# Interface edits in a minibinder against a bacterial phosphatase

Target, a bacterial phosphatase: MIEIYENLFIGNQYDFENNIRNRFDWATVHACKEPYHRILLGYKSRGAPKNHPEYFFAERGNRLYLNLIDTEDPKYIPEVIINKALEFITSKIINHKTLVHCNQGESRSPVIGLLYLASIGYFDKVTFNEAENKYKSLYKFYNPKNGIRTFAINNWYKYIKMGE

Starting minibinder, 73 residues: NSDAEHLIKTLRKKLAAAPPGSDEHRTVEEALALMEKVKRGEATDADYKRAVEVLDRVDEDLAAIFDDWLQDQ

Co-folded model of the target and the binder:
Amino acid sequence: MIEIYENLFIGNQYDFENNIRNRFDWATVHACKEPYHRILLGYKSRGAPKNHPEYFFAERGNRLYLNLIDTEDPKYIPEVIINKALEFITSKIINHKTLVHCNQGESRSPVIGLLYLASIGYFDKVTFNEAENKYKSLYKFYNPKNGIRTFAINNWYKYIKMGE
Amino acid sequence: NSDAEHLIKTLRKKLAAAPPGSDEHRTVEEALALMEKVKRGEATDADYKRAVEVLDRVDEDLAAIFDDWLQDQ
């Protein structure tokens, strides 16, 4: 896992499993539906029950469980999930080292890290492409699928504006 | 309908990338054939059950999209 900002770490599933699973003084965002959201809510199907109140996400103390998949189409990336992740990081990072991870640590978790930095003004009102190029120096495993990358492009103005 | 089109588009890319003659290629090819039946409105209950199984072997995120779509039907 890589510390991209003070107390903010981006990584993969093994970074969590090997280092954080038993560290309750850390905050964690499980930026992947499998297996964490599925096991927590107890559903057996690959799709979560749409009528469940925690369909989009579930919060348990210092852990946030996202129903977040990694696809080629941004329509499968709900804004409410991304916004909850950024709110959770903001609330936890003051007092807790915080890991945002997905399965491979290449797509979902790195893009959430990028959007968080935009939301706090880290990038000084640059374009998405300029911020993305800078971000590759902070997180060398950055390799997003088109779904979450296009989501970030389409919503860039919102997150960069938050950082003003 | 747009979910079936997205699945078909994604499966076509996976088919083109899969090694010819591989188990992966055959699995993606079956998934694509089943999704084409779904798009045409020709899928049977057995076809839907098989599609869930085959999509899960291809990509768990595609299986999640299909399951979400089935809940809307």
């Amino acid at each position: 896992m890589i510390e991209i900002y003070e107390n903010l770490f981006i990584g993969n599933q093994y970074d969590f499993e090997n280092n954080i699973r038993n560290r309750f003084d850390w905050a964690t965002v499980h930026a992947c539906k499998e297996p964490y959201h599925r096991i927590l809510l107890g559903y057996k199907s690959r799709g979560a029950p749409k009528n469940h109140p925690e369909y989009f996400f579930a919060e348990r103390g210092n852990r946030l469980y996202l129903n977040l998949i990694d696809t080629e189409d941004p329509k499968y990336i709900p804004e409410v999930i991304i916004n909850k992740a950024l709110e959770f990081i903001t609330s936890k990072i003051i007092n807790h080292k915080t890991l945002v991870h997905c399965n491979q640590g290449e797509s979902r978790s790195p893009v959430i890290g990028l959007l968080y930095l935009a939301s706090i003004g880290y990038f000084d009102k640059v374009t998405f492409n300029e911020a993305e190029n800078k971000y590759k120096s902070l997180y060398k495993f950055y390799n997003p699928k088109n779904g979450i990358r296009t989501f970030a492009i389409n919503n860039w103005y919102k997150y960069i504006k938050m950082g003003e | 309908n747009s979910d079936a089109e997205h699945l078909i588009k994604t499966l076509r890319k996976k088919l083109a990338a899969a090694p010819p003659g591989s188990d992966e290629h055959r699995t993606v090819e079956e998934a694509l054939a089943l999704m084409e039946k779904v798009k045409r409105g020709e899928a049977t209950d057995a076809d839907y059950k098989r599609a869930v199984e085959v999509l899960d072997r291809v990509d768990e995120d595609l299986a999640a999209i299909f399951d979400d779509w089935l809940q809307d039907q």

The site consisted mainly of target loops. Binder helix 4 ran past target E34, R46 to K50, Y55 and I69 to T71, while helix 3 also reached target R46. Helix 1 met the target stretch from E72 to Y76. Acidic binder side chains paired with target R46, K50 and K75. All structures and outcomes were computed, and none was confirmed by experiment.

## A4→P + E5→A

Predicted binding improved with A4→P + E5→A. Neither helix 1 position made steady contact with the target before or after, although binder H6 stopped touching target E72. Proline is often tolerated at the start of a helix, but the contacts did not explain the gain. The variant became the parent sequence, the best design so far and the basis for further edits.

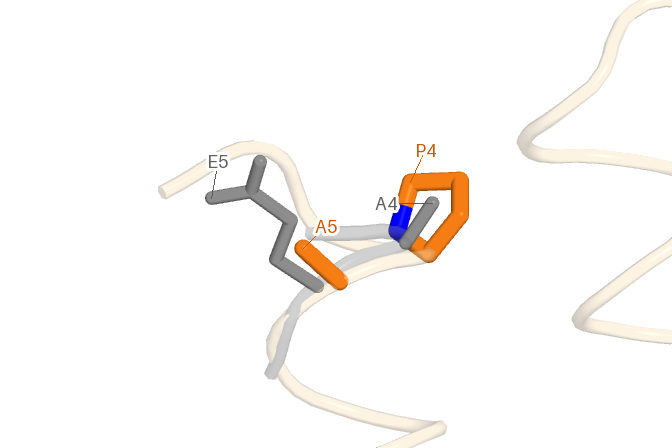
A4→P + E5→A, with old side chains gray and new ones orange; target residues, blue in close-ups, are too distant to appear here. Here and below, any dashes link polar atoms that lie close in one sampled model; the text counts only contacts that most of the models share.

## H6→T + E60→V + D67→N

Relative to the parent sequence, H6→T + E60→V + D67→N gave a better predicted binder. In helix 1, threonine kept histidine's packing against target D73 and Y76, and added packing and a hydrogen bond with target K75. In helix 4, V60 still lay against target E34 and R46, giving up a salt bridge to the latter but removing a negative charge beside the former. Binder N67 exchanged hydrogen bonds to the backbone of target R46 and G47 for one to target S45.

The threonine's new bond and the relief of charge repulsion plausibly helped, although neither was isolated. All three edits were carried forward.

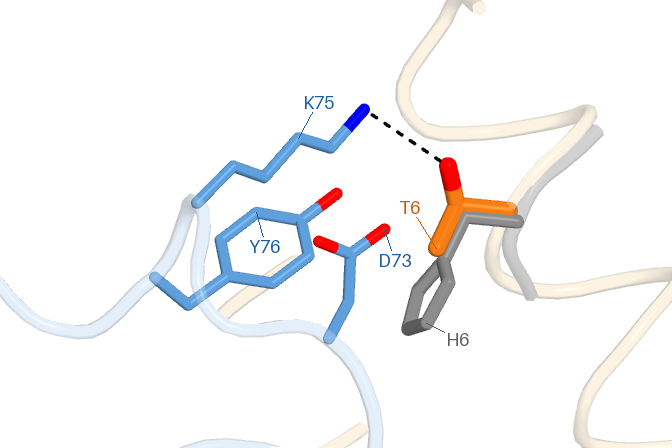
H6→T with target D73, K75 and Y76.

## D3→E + I65→R + D68→N

When D3→E + I65→R + D68→N was introduced, predicted binding was severely impaired. Binder D3 had engaged target K75 and Y76, and D68 had hydrogen-bonded to target K50 and Y55. Binder I65, in helix 4, had rested against target I69, T71 and Y76. The variant could not be placed reliably, so its contacts were unknown. A charged arginine probably suited that largely nonpolar patch poorly, but the other edits may have contributed. None was kept.

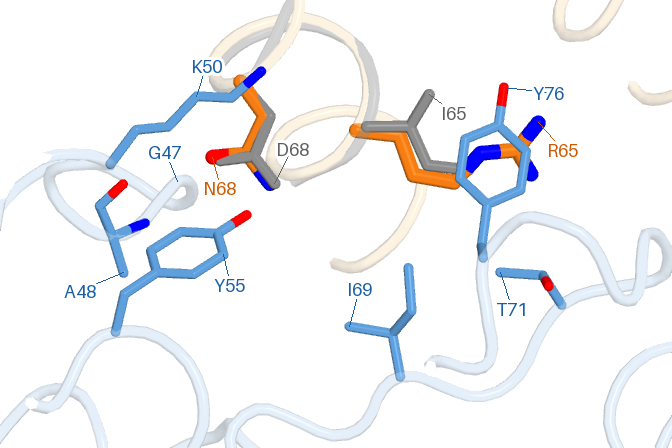
D68→N + I65→R overlaid on the parent's pose, with target K50, Y55, I69, T71 and Y76.

## S2→D + I65→V

The variant S2→D + I65→V was strongly destabilizing for the modelled complex. Binder S2, in the N-terminal loop, had only grazed target K75, whereas I65 had spanned target I69, T71 and Y76. Valine is also hydrophobic and branched, but one carbon smaller, so it may have underfilled the patch. No dependable pose emerged, and an effect of the aspartate could not be excluded. The parent sequence was retained.

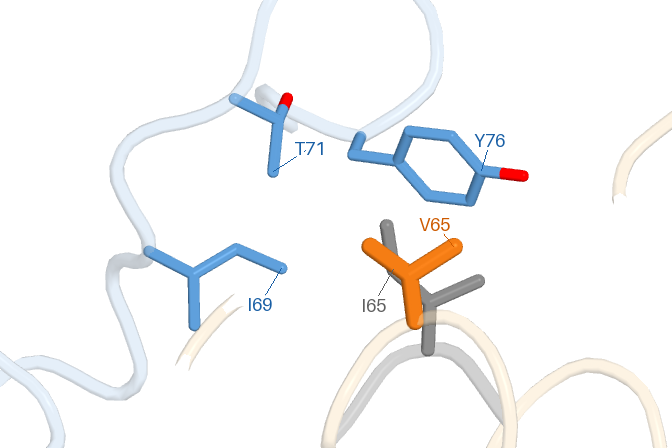
I65→V with target I69, T71 and Y76.

## N1→Y + D3→S + T6→D + D56→N

Compared with the parent sequence, N1→Y + D3→S + T6→D + D56→N brought a large loss in predicted binding. Binder N1, D3 and T6 had all engaged target K75, while D56 in helix 3 had paired with target R46. The new arrangement was uncertain, but the edits removed the acidic partners of both salt bridges and put an acid at a position that had adjoined target D73. Lost attraction and added repulsion were both plausible causes. The edits were discarded.

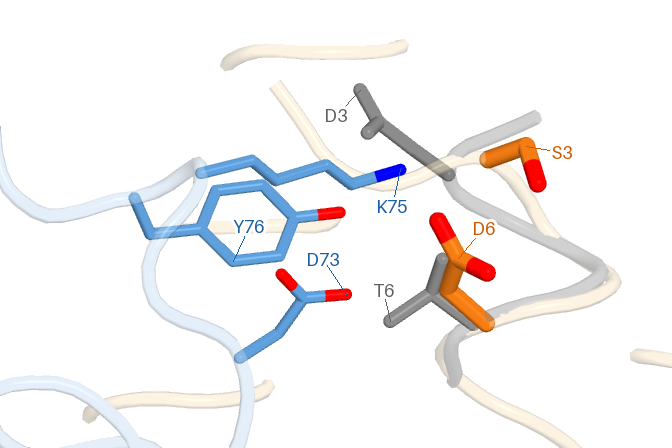
T6→D + D3→S overlaid on the parent's pose, with target D73, K75 and Y76.

## Y48→K + A64→S + N67→D + D68→E

Upon Y48→K + A64→S + N67→D + D68→E, the complex was predicted to form more readily. In helix 4, A64 had simply touched target R46, whereas serine hydrogen-bonded to its backbone. The restored D67 gave up the bond to target S45, lying against target R46 and G47 and bonding to the glycine's backbone. The longer E68 lost a backbone hydrogen bond to target K50, but still touched that lysine and bonded to target Y55. It also gained packing with target G47 and Y55 and a bond to the backbone of target A48.

Binder position 48, in helix 3, made no steady contact in either form. Elsewhere, binder D59 gained a salt bridge to target K145, and Q71 lost its packing against target K50. A better polar fit to the target's loop backbone offered a reasonable explanation, though no single edit could be credited. All four entered the parent sequence.

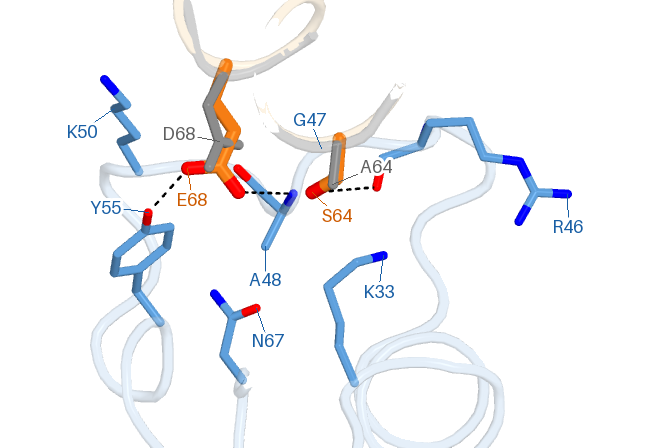
D68→E + A64→S with target R46, G47, A48, K50 and Y55.

## D56→Q + S64→P + D67→L

Predicted binding worsened sharply with D56→Q + S64→P + D67→L. The edits removed the charge paired with target R46 and the polar side chains bonded to the backbone of target R46 and G47. Proline may also have distorted helix 4. No trustworthy pose was available to show what replaced these contacts, and the variant was dropped.

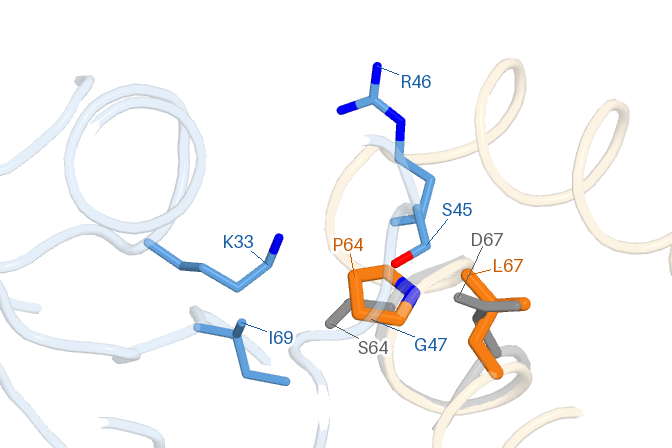
D67→L + S64→P overlaid on the parent's pose, with target S45, R46 and G47.

## D3→N + D61→E + E68→L

Relative to the parent sequence, D3→N + D61→E + E68→L gave a far poorer predicted binder. In helix 4, D61 had touched target I69 and bonded to the backbone of target D70; whether glutamate did so was unresolved, as the placement was uncertain. Asparagine lacked the charge to pair with target K75, and leucine could not supply E68's hydrogen bonds. Either loss might have mattered. The parent sequence stood.

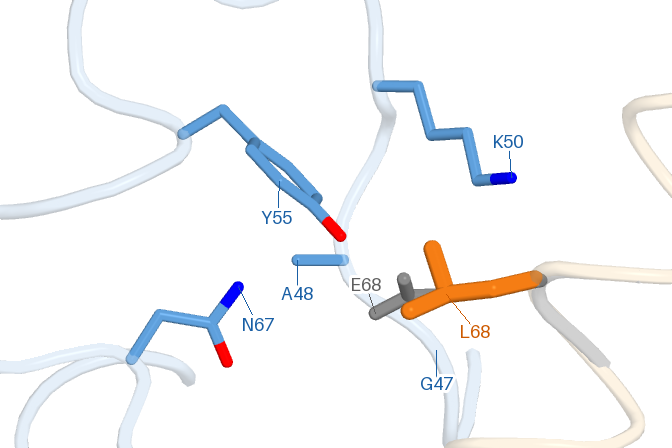
E68→L overlaid on the parent's pose, with target G47, A48, K50 and Y55.

## V60→I + E68→H + Q71→I

Introducing V60→I + E68→H + Q71→I greatly impaired predicted binding. Binder E68 had bonded to target A48 and Y55, and Q71, late in helix 4, to the backbone of target A48 and K50. Histidine differs in reach and charge, and isoleucine has no polar group, so this network was probably disrupted. I60 also added bulk where valine had met target E34 and R46. No reliable pose resulted, and the edits were not kept.

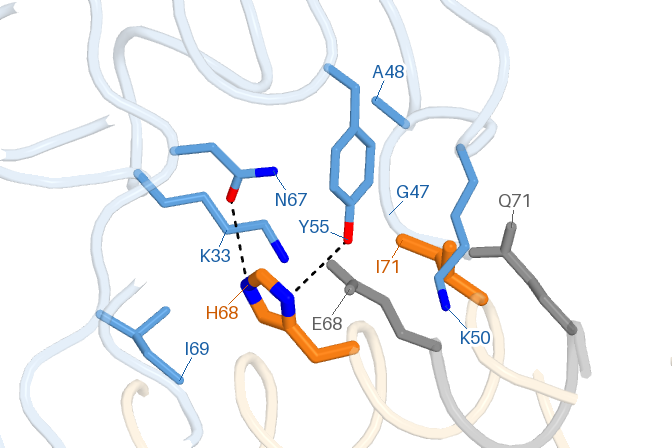
E68→H + Q71→I with target G47, A48, K50 and Y55.

## D61→L + E68→Q + D72→E

The variant D61→L + E68→Q + D72→E was computed to be strongly destabilizing for binding. Leucine's side chain could not bond to the backbone of target D70, glutamine removed a negative charge near target K50, and E72 lengthened the helix 4 side chain paired with that lysine. With the binder's position in doubt, these possible causes could not be separated. The variant was set aside.

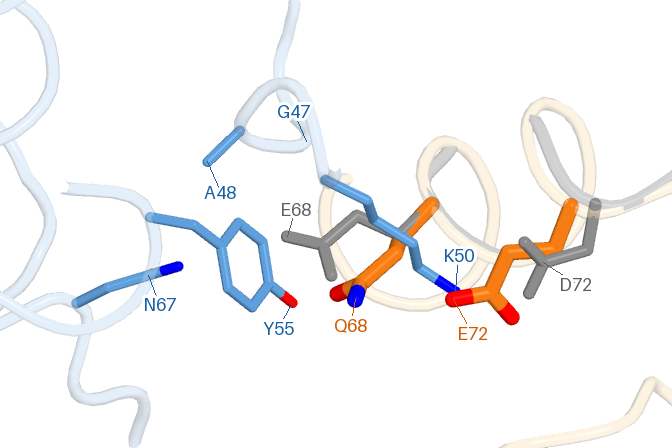
E68→Q + D72→E overlaid on the parent's pose, with target G47, A48, K50 and Y55.

## D61→S + I65→T + E68→R

Against the parent sequence, the predicted outcome for D61→S + I65→T + E68→R was a large loss. Serine shortened the side chain that had reached target D70, and threonine offered less nonpolar surface to target I69 and Y76. Arginine reversed the charge beside target K50 and may have repelled it. No convincing pose was obtained to support these readings, and the parent sequence was unchanged.

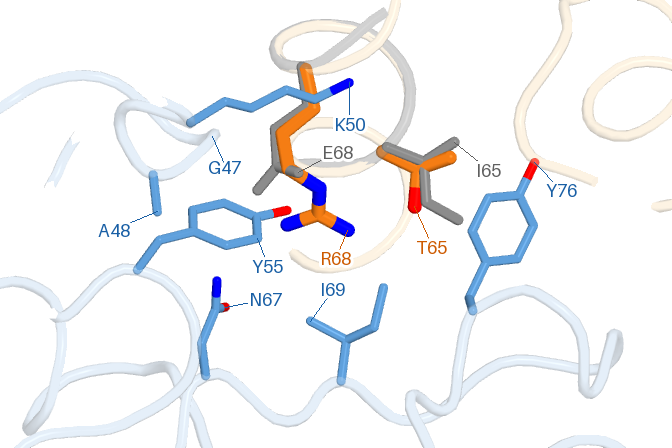
E68→R + I65→T overlaid on the parent's pose, with target K50, Y55, I69 and Y76.

## V52→Y + D56→Y + D61→E

Upon V52→Y + D56→Y + D61→E, the complex was expected to form far less readily. In helix 3, Y52 extended valine's contact with target R46 to target S45, while Y56 traded packing and a salt bridge with target R46 for a hydrogen bond to target R38. Binder E61 kept aspartate's contacts, adding packing with target D70 and a salt bridge to target R108.

The binder shifted, so that its D67 paired with target R46 and its Q71 lay against target K50. However, N1 and T6 lost their hydrogen bonds to target K75, and T6 left target D73. The new contacts apparently did not compensate for those lost, and the edits were discarded.

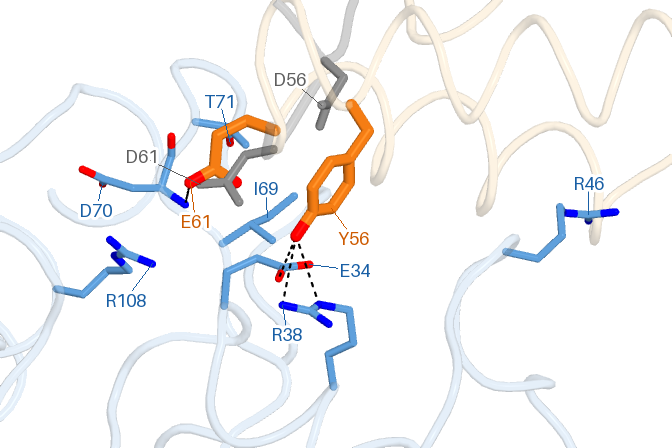
D61→E + D56→Y with target R38, R46, I69, D70 and R108.

## A63→Q + D67→Q + Q71→M + D72→P

Modelled binding worsened greatly with A63→Q + D67→Q + Q71→M + D72→P. Binder A63 and D67 had sat against target R46, where longer glutamines may have fitted poorly. Methionine was ill suited to Q71's bonds with the target backbone, and proline removed the acid paired with target K50 while possibly disturbing the end of helix 4. The new contacts could not be established, and the variant was dropped.

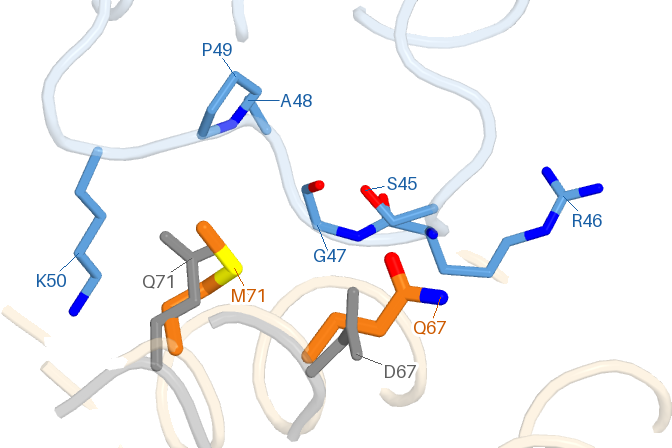
D67→Q + Q71→M overlaid on the parent's pose, with target S45 through K50.

## D56→H + I65→L

Relative to the parent sequence, D56→H + I65→L made a much poorer predicted binder. Histidine still touched target R46 but formed no salt bridge, and binder V60 lost contact with the same arginine. Leucine met target I69 and Y76 but no longer target T71, suggesting that branching mattered as well as hydrophobicity. Either edit could have driven the loss, and neither was kept.

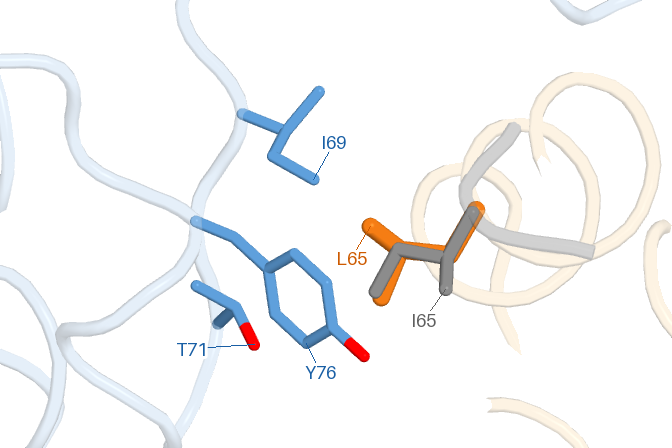
I65→L with target I69, T71 and Y76.

## V60→Q + D61→F

When V60→Q + D61→F was introduced, the prediction was a severe impairment of binding. These neighbours early in helix 4 had contacted target E34, R46, I69 and D70. Both replacements were larger and may have crowded the interface, and phenylalanine's ring could not reproduce aspartate's hydrogen bond. The variant had no well-defined placement and was not carried forward.

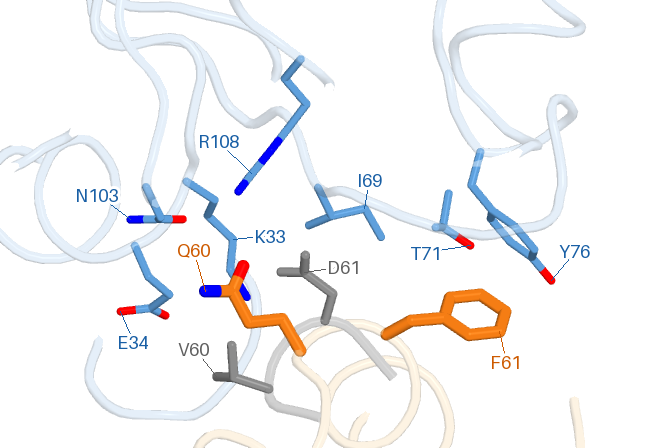
D61→F + V60→Q with target K33, E34, I69, T71 and R108.

## S2→A + T6→H + D47→E + E68→D

Compared with the parent sequence, S2→A + T6→H + D47→E + E68→D produced a large predicted loss. Binder position 2 still only brushed target K75, and binder position 47, in helix 3, remained without steady contact. H6 touched only target Y76, and the hydrogen bonds from binder positions 1 and 6 to target K75 disappeared. The shorter D68 bonded to target K50 and Y55, but lost the bond to target A48 and the packing against target G47 and Y55. These two reversions were the likeliest causes, though neither was isolated. The parent sequence was retained.

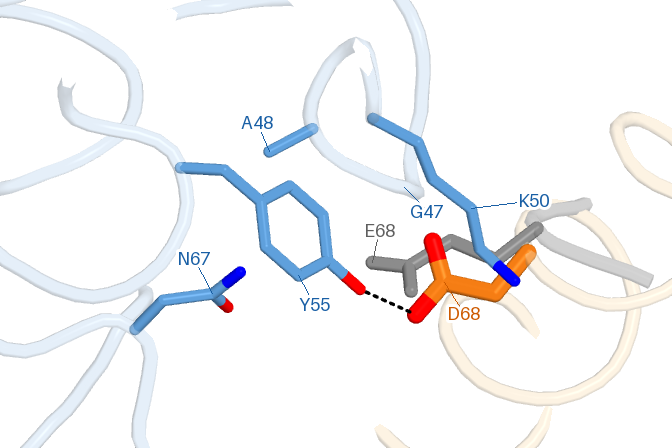
E68→D with target G47, A48, K50 and Y55.

## The resulting design and the target's preferences

The best design overall was: NSDPATLIKTLRKKLAAAPPGSDEHRTVEEALALMEKVKRGEATDADKKRAVEVLDRVDVDLASIFDEWLQDQ

It carried A4→P + E5→A + H6→T + Y48→K + E60→V + A64→S + D68→E, position 67 having returned to aspartate. Its interface was modelled with confidence, and its predicted binding was far better than that of the starting minibinder.

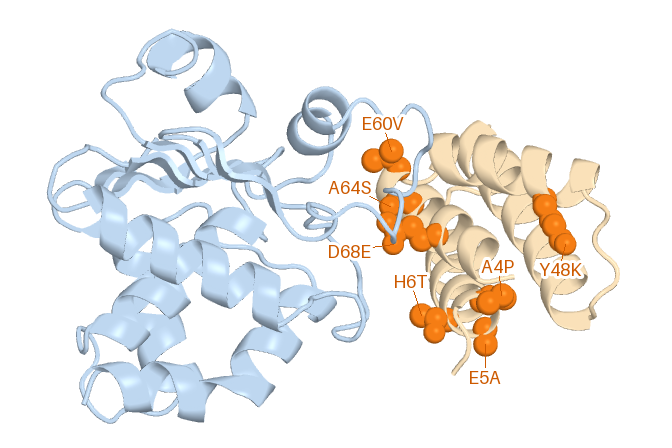
The whole final complex, with the target pale blue, the binder pale orange and side chains that differ from the start as orange spheres.

Because edits always came in groups, preferences at single positions remained inferences. The predictions favored acids facing the target's basic residues: binder D3 at target K75, D56 at target R46, D59 at target K145 and D72 at target K50. They also favored helix 4 side chains able to hydrogen-bond to loop backbone, namely binder D61 at target D70, and S64, D67, E68 and Q71 along target R46 to K50, although asparagine at binder position 67 also appeared in an improved variant. The preferred packing came from binder I65 against target I69, T71 and Y76, a small polar T6 beside target K75, and compact, uncharged V52, V60 and A63 around target R46.

The changes to avoid, on these predictions, were neutralizing the paired acids, adding bulk at binder positions 56 or 61, placing proline in helix 4, and exchanging its hydrogen-bonding side chains for nonpolar ones. Even conservative replacements of binder I65 or E68 occurred only in variants predicted to bind far worse.